User: How can a small helical protein grip a site that combines exposed arginines with a glycine-rich loop, which offers mostly backbone? The target is an acylphosphatase from Tropicimonas, possibly one domain of it, and the binder is an 89-residue minibinder.

Target: MEWDVVKVRVHGRVQGVGYRAWCREEAAVRGLNGWVRNESDGSVTVLIAGPTSTVAEMARLLEHGPSAARVTEVESAHHSGKVAQGFRIEL

Starting binder: MEEIIERIRRLLRNGPYGEGNPEEDFPALAEIIEALRARRGELPARIRAIVEKAYRRIERSEEAGEVNERDIAEIFDLLEVVLDYLERQ

This is the structural model for those sequences.
């Protein structure tokens, strides 16, 4: 089974709209590891690790976010290194 | 504490539409924050500080007689951190 780790930066109206809570729920349902964090510039950074197809599915969901979010740009890159089991909200 | 957790979950799912009606979101947020404050002895200092910050926003809004979308958004951000903590226990 192929495994992927991707770091995604999400821009738009993505803070204060429950994006991190939504992200944690979607990742948990899919068994993905990683974390999500609000950035000082108003963006959200997400690290997702798991089977390649599941990571790809999650990345597509991140382009939309929860209904209250308005995503304007998404940047992604493969990430190297180990990722702890579980998905959490980072401060 | 389980009931409070479920209320936060539902609020964040249903109310994260940050362009929603602040007057409807605000009473639910206030009730949750007050319930968390009532049980502050069950919370570590870091989470208590977050709850207190949210409470001061509620209190100021009630005293001013007005609520705005920015205050709602900030309280939502604070509750995301609180929920993450509570669900990891």
């Amino acid at each position: 089974m192929e495994w992927d780790v991707v770091k995604v930066r999400v821009h738009g109206r993505v803070q204060g709209v429950g994006y991190r809570a939504w992200c944690r729920e979607e990742a948990a349902v899919r068994g993905l590891n990683g974390w999500v964090r609000n950035e000082s510039d108003g963006s959200v950074t997400v690290l997702i690790a798991g089977p390649t197809s599941t990571v790809a599915e999650m990345a597509r969901l991140l382009e939309h976010g929860p209904s209250a979010a308005r995503v304007t740009e998404v940047e992604s890159a493969h990430h190297s290194g180990k990722v702890a089991q579980g998905f959490r909200i980072e401060l | 504490m389980e009931e409070i957790i479920e209320r936060i979950r539902r609020l964040l799912r249903n109310g994260p539409y940050g362009e929603g009606n602040p007057e409807e979101d605000f009473p639910a947020l206030a009730e949750i924050i007050e319930a968390l404050r009532a049980r502050r002895g069950e919370l570590p200092a870091r989470i208590r500080a977050i709850v207190e910050k949210a409470y001061r926003r509620i209190e100021r809004s009630e005293e001013a007689g007005e609520v705005n979308e920015r205050d709602i958004a900030e309280i939502f951000d604070l509750l995301e951190v609180v929920l993450d903590y509570l669900e990891r226990q």

Expert: Charges and backbone groups give up water when buried, so they need well-placed partners in return. The starting design faces the site with helices 1 and 4. All structures and effects here come from computation, not experiment.

User: What does Glu80Lys do in the binder?

Expert: Predicted affinity decreases sharply. Glu80, on helix 4, hydrogen-bonds to the backbone of target Tyr19, Arg20 and Ala21 and forms a salt bridge with Arg20. Lysine yields no reliable pose, probably because a positive charge suits neither backbone NH groups nor arginine.

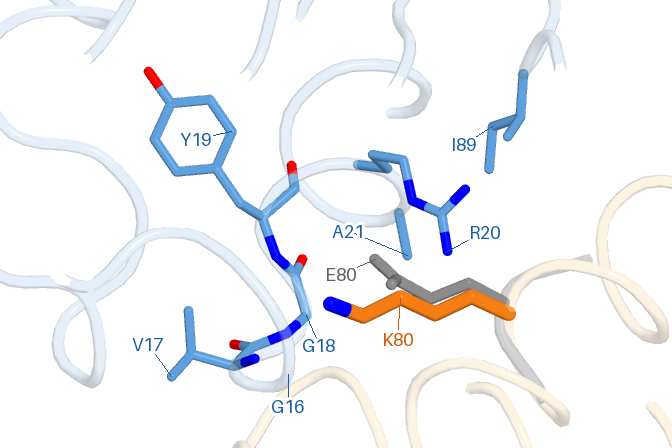
Glu80Lys laid onto the earlier pose near target Tyr19, Arg20 and Ala21, with the old side chain gray, the new one orange and target residues blue. Each close-up shows one of several predicted models, with close polar atoms joined by dashes; the text follows the consensus of the predictions, so the two can differ.

User: And Leu12Arg?

Expert: This is expected to hurt badly. Leu12, on helix 1, rests against target Ala21, and with arginine the binder cannot be placed with confidence. A long, charged side chain seems a poor match for that small nonpolar contact.

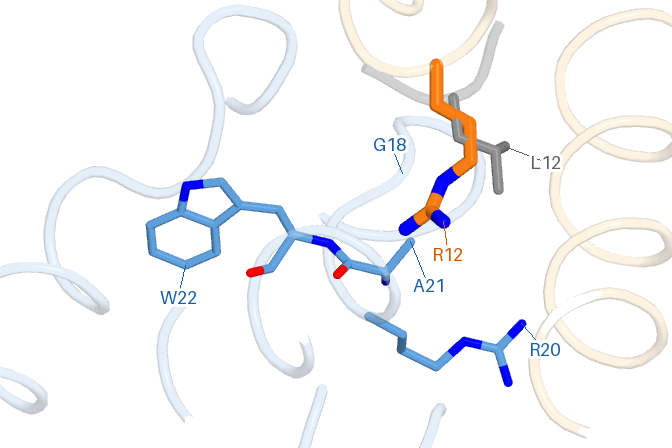
Leu12Arg laid onto the earlier pose near target Arg20, Ala21 and Trp22.

User: What about Tyr17Met?

Expert: Predicted binding is greatly improved, and this variant becomes the baseline. Neither residue at this helix 1 position touches the target consistently, and binder Ala73 loosens its contact with target Gly16, so the contacts do not explain the gain.

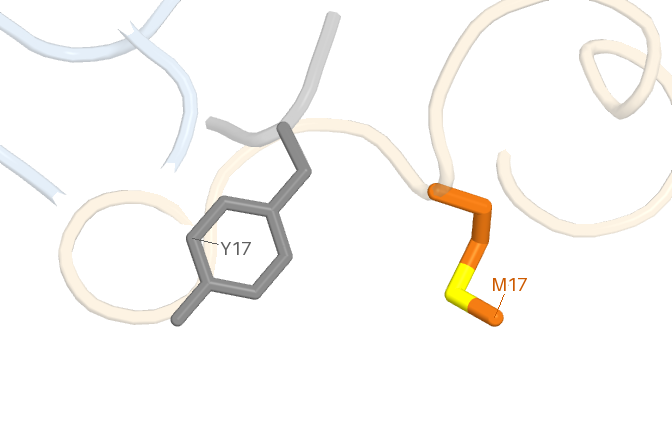
Tyr17Met with the old binder laid onto the new pose and no target residue close enough to draw.

User: How does Gly15Ile fare?

Expert: Predicted affinity drops steeply. Gly15, on helix 1, only grazes target Val17 and Ala68, and isoleucine leaves the pose uncertain. Branching close to the backbone may be hard to accommodate here.

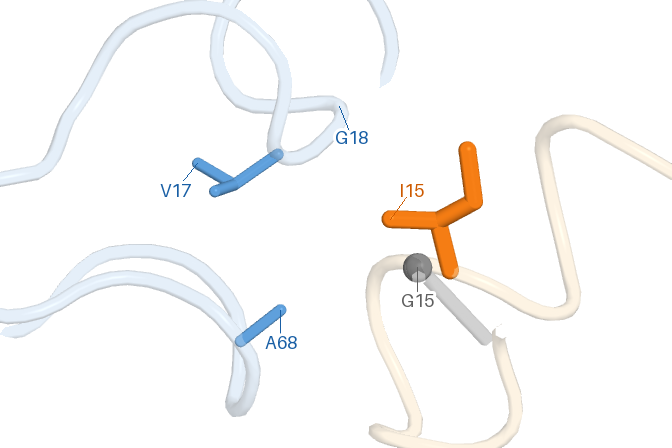
Gly15Ile near target Val17, Gly18 and Ala68.

User: What happens with Glu80Asp?

Expert: Predicted binding is reduced. Aspartate keeps the salt bridge with target Arg20 but loses the backbone hydrogen bonds and the contacts with Gly18 and Ala21. Being one carbon shorter, it apparently cannot reach the backbone.

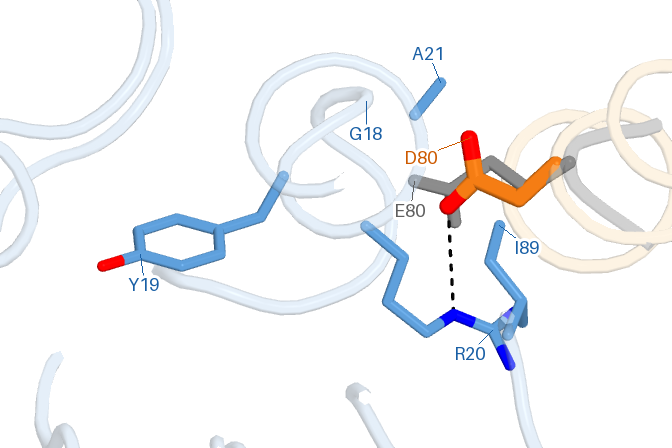
Glu80Asp near target Gly18, Tyr19, Arg20 and Ala21.

User: And Ala73Tyr+Asp84Tyr?

Expert: The pair is expected to hurt considerably. Both sit on helix 4. Tyr73 adds contacts with target Arg13, Gly16 and Val17. Tyr84 lies against target Arg24, Arg88 and Ile89, but lacks aspartate's salt bridge to Arg24 and hydrogen bond to the Ile89 backbone. Binder Arg13 also loses target Glu25, and binder Glu80 loses target Ala21 packing. Added bulk seems not to repay the lost polar pairings, though neither replacement can be blamed alone.

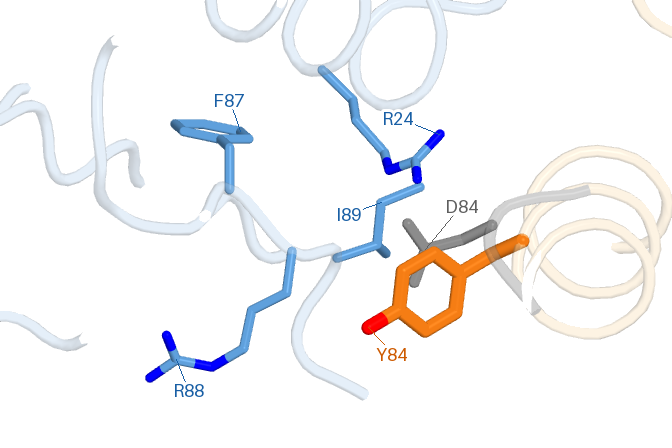
Asp84Tyr near target Arg24, Arg88 and Ile89.

User: What about Ala73Ile+Asp84Pro?

Expert: Predicted affinity falls a long way. Ile73 sits against target Gly16, while Pro84 touches only target Arg24, without the salt bridge or the Ile89 hydrogen bond. Binder Glu80 again loses its packing against target Ala21. Proline may also distort helix 4, but the two replacements' effects cannot be separated.

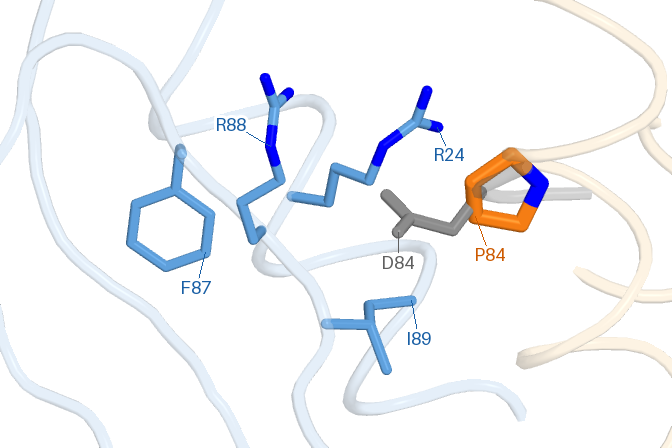
Asp84Pro near target Arg24 and Ile89.

User: How does Pro16Ala+Ala73Gly do?

Expert: Predicted affinity increases, making this the baseline. Pro16, on helix 1, touched target Val17. Ala16 instead nestles against target Gly18 and Pro66 and forms backbone-to-backbone hydrogen bonds with Ser67 and Ala68. Binder Met17 now reaches target Pro66, and binder Asp84 reaches target Arg88. Gly73, like alanine, only brushes target Gly16. Removing the proline ring frees a backbone NH and may allow a closer approach, although the credit belongs to the pair.

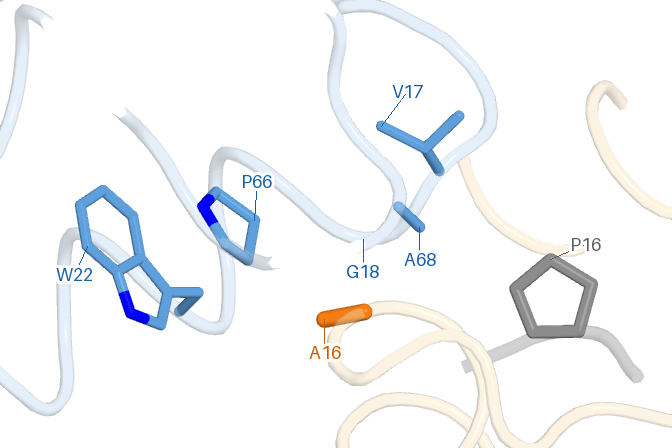
Pro16Ala near target Gly18, Pro66 and Ala68, with the old binder laid onto the new pose.

User: What does Glu87Lys do?

Expert: Predicted binding is much reduced. Glu87, near the end of helix 4, forms a salt bridge with target Arg24. Lysine gives no dependable pose, plausibly because attraction turns into repulsion.

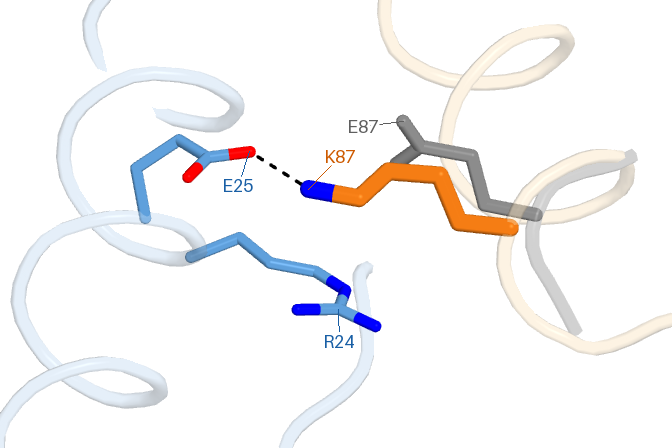
Glu87Lys near target Arg24 and Glu25.

User: And Arg9Lys+Arg46Lys?

Expert: Predicted binding is essentially unchanged, so the baseline stays. Either residue at position 9, on helix 1, only skims target Glu25. Lys46, on helix 3, gives up arginine's contact with target Leu91. Binder Met17 loses target Pro66, while binder Arg88 gains contact with target Arg88. Both charges are preserved, and the shifted contacts appear minor or offsetting.

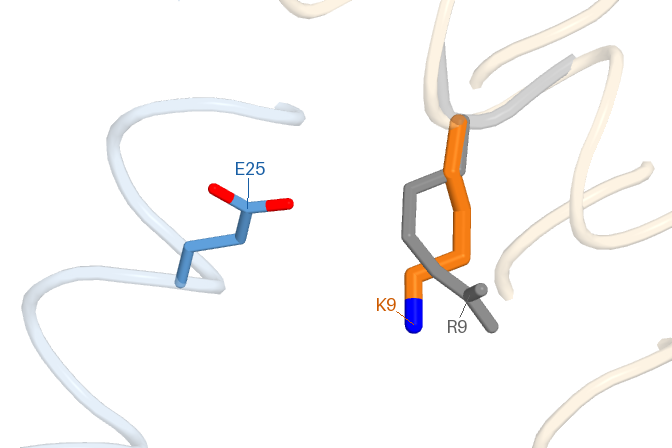
Arg9Lys near target Glu25.

User: What about Ala38Glu?

Expert: Predicted affinity stays about level, and the replacement is not kept. Position 38, on helix 2, has no stable target contact with either side chain, which probably explains the tolerance.

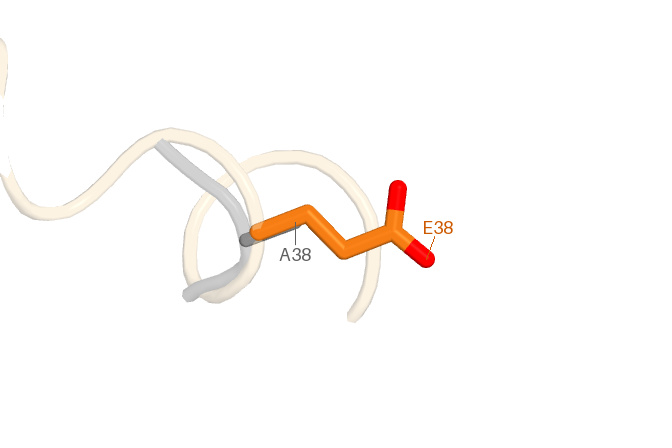
Ala38Glu, with no target residue close enough to draw.

User: How does the binder's Arg13Glu fare?

Expert: It is expected to hurt substantially. This helix 1 arginine forms a salt bridge with target Glu25, whereas glutamate finds no lasting partner and is presumably repelled. Binder Asp77 also loses a hydrogen bond to target Asn38, and a new contact between the two chains' Arg88 residues does not compensate.

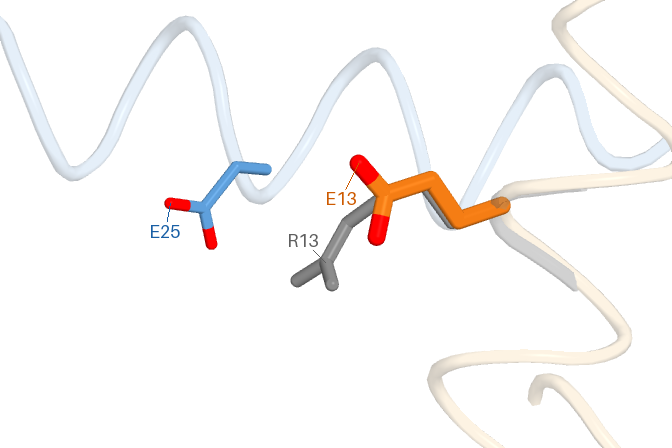
Binder Arg13Glu near target Glu25.

User: What does Glu80Asp do on the present baseline?

Expert: Predicted affinity decreases heavily, and this time no trustworthy pose emerges. Glutamate's hold on the backbone of target Tyr19, Arg20 and Ala21 again seems to depend on length as well as charge.

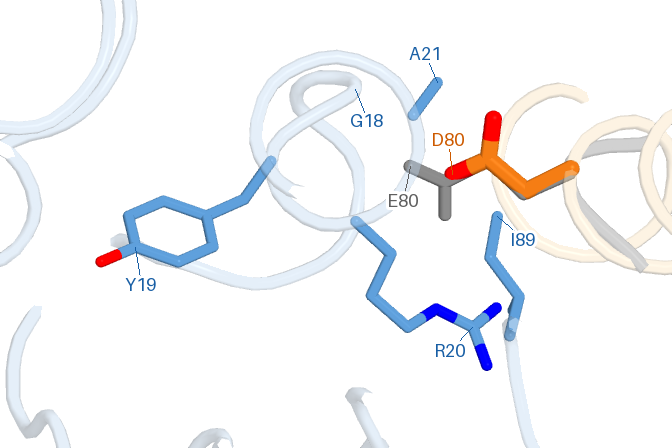
Glu80Asp laid onto the earlier pose near target Tyr19, Arg20 and Ala21.

User: And Leu12Met?

Expert: Predicted binding is markedly reduced. Methionine fails to keep leucine's contact with target Ala21. Binder Ala16 loses target Gly18, binder Met17 loses target Pro66, and binder Glu80 loses its bond to the target Tyr19 backbone, although the two Arg88 residues come into contact. Since methionine is also nonpolar, leucine's shape probably matters, perhaps by seating helix 1.

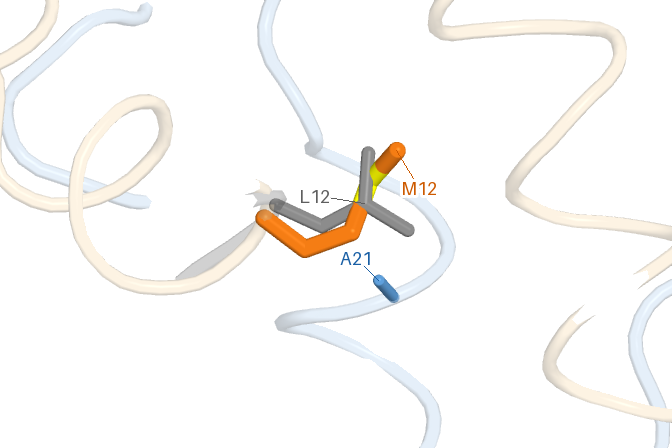
Leu12Met near target Ala21.

User: What about Gly73Asn+Asp77Glu?

Expert: Together they are expected to hurt severely. On helix 4, Gly73 lies just within reach of target Gly16, and Asp77 hydrogen-bonds with target Asn38 and the Gly16 backbone, and through its own backbone with target Arg20. The variant has no convincing pose. Both replacements add size, so crowding is plausible, but either could be responsible.

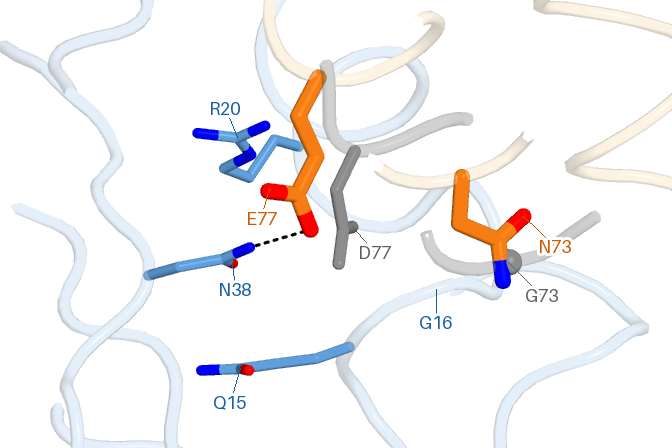
Gly73Asn+Asp77Glu near target Gln15, Gly16, Arg20 and Asn38.

User: How does Gly15Arg do?

Expert: Predicted binding is improved, and the variant becomes the baseline. Where glycine made only glancing contact, Arg15 lies along target Val17 and hydrogen-bonds to the target Gly16 backbone. These gains apparently outweigh the like charge of nearby target Arg13 and the loss of binder Glu80's bond to target Tyr19. Unlike isoleucine, arginine is slender near the backbone and has a polar tip, which may explain the contrast, though their baselines differ.

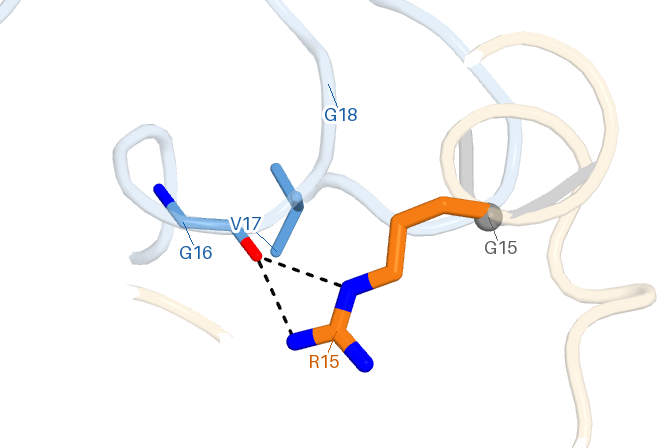
Gly15Arg near target Gly16, Val17 and Gly18.

User: Which design is best overall?

Expert: The one carrying Gly15Arg+Pro16Ala+Tyr17Met+Ala73Gly. Its modelled interface is confident, and its predicted binding is far better than the starting design's.

Final binder: MEEIIERIRRLLRNRAMGEGNPEEDFPALAEIIEALRARRGELPARIRAIVEKAYRRIERSEEAGEVNERDIGEIFDLLEVVLDYLERQ

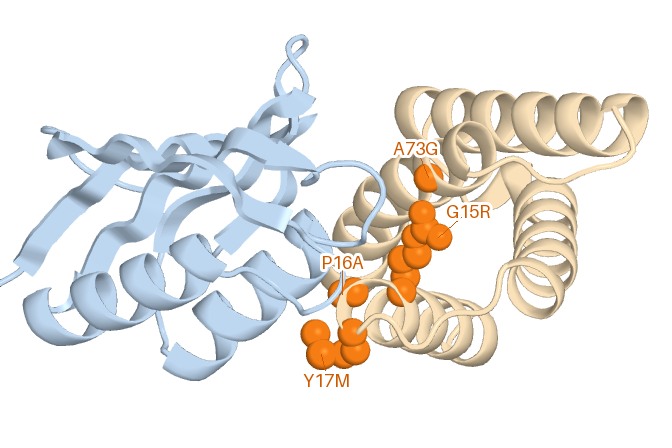
The final complex, with the target pale blue, the binder pale orange and side chains that differ from the start as orange spheres.

User: So what does this target want from a binder?

Expert: The predictions favor an acidic face on helix 4. Binder position 80 needs glutamate, long enough to reach the target backbone around Arg20 and Ala21 while pairing with Arg20. Binder Glu87 and Asp84 pair with target Arg24, and binder Asp77 bonds to the target Gly16 backbone. The evidence for both aspartates, and for a small residue at 73, comes only from paired replacements.

On helix 1, they favor Leu12 against target Ala21, Arg13 opposite target Glu25, and Arg15 along the target's glycine-rich loop. They also favor methionine over tyrosine at 17, for unclear reasons, and Ala16, introduced with Gly73, whose backbone meets target Ser67 and Ala68.

The changes to avoid are charge reversals at binder positions 13, 80 and 87, a shorter acid at 80, arginine or methionine at 12, and isoleucine at 15.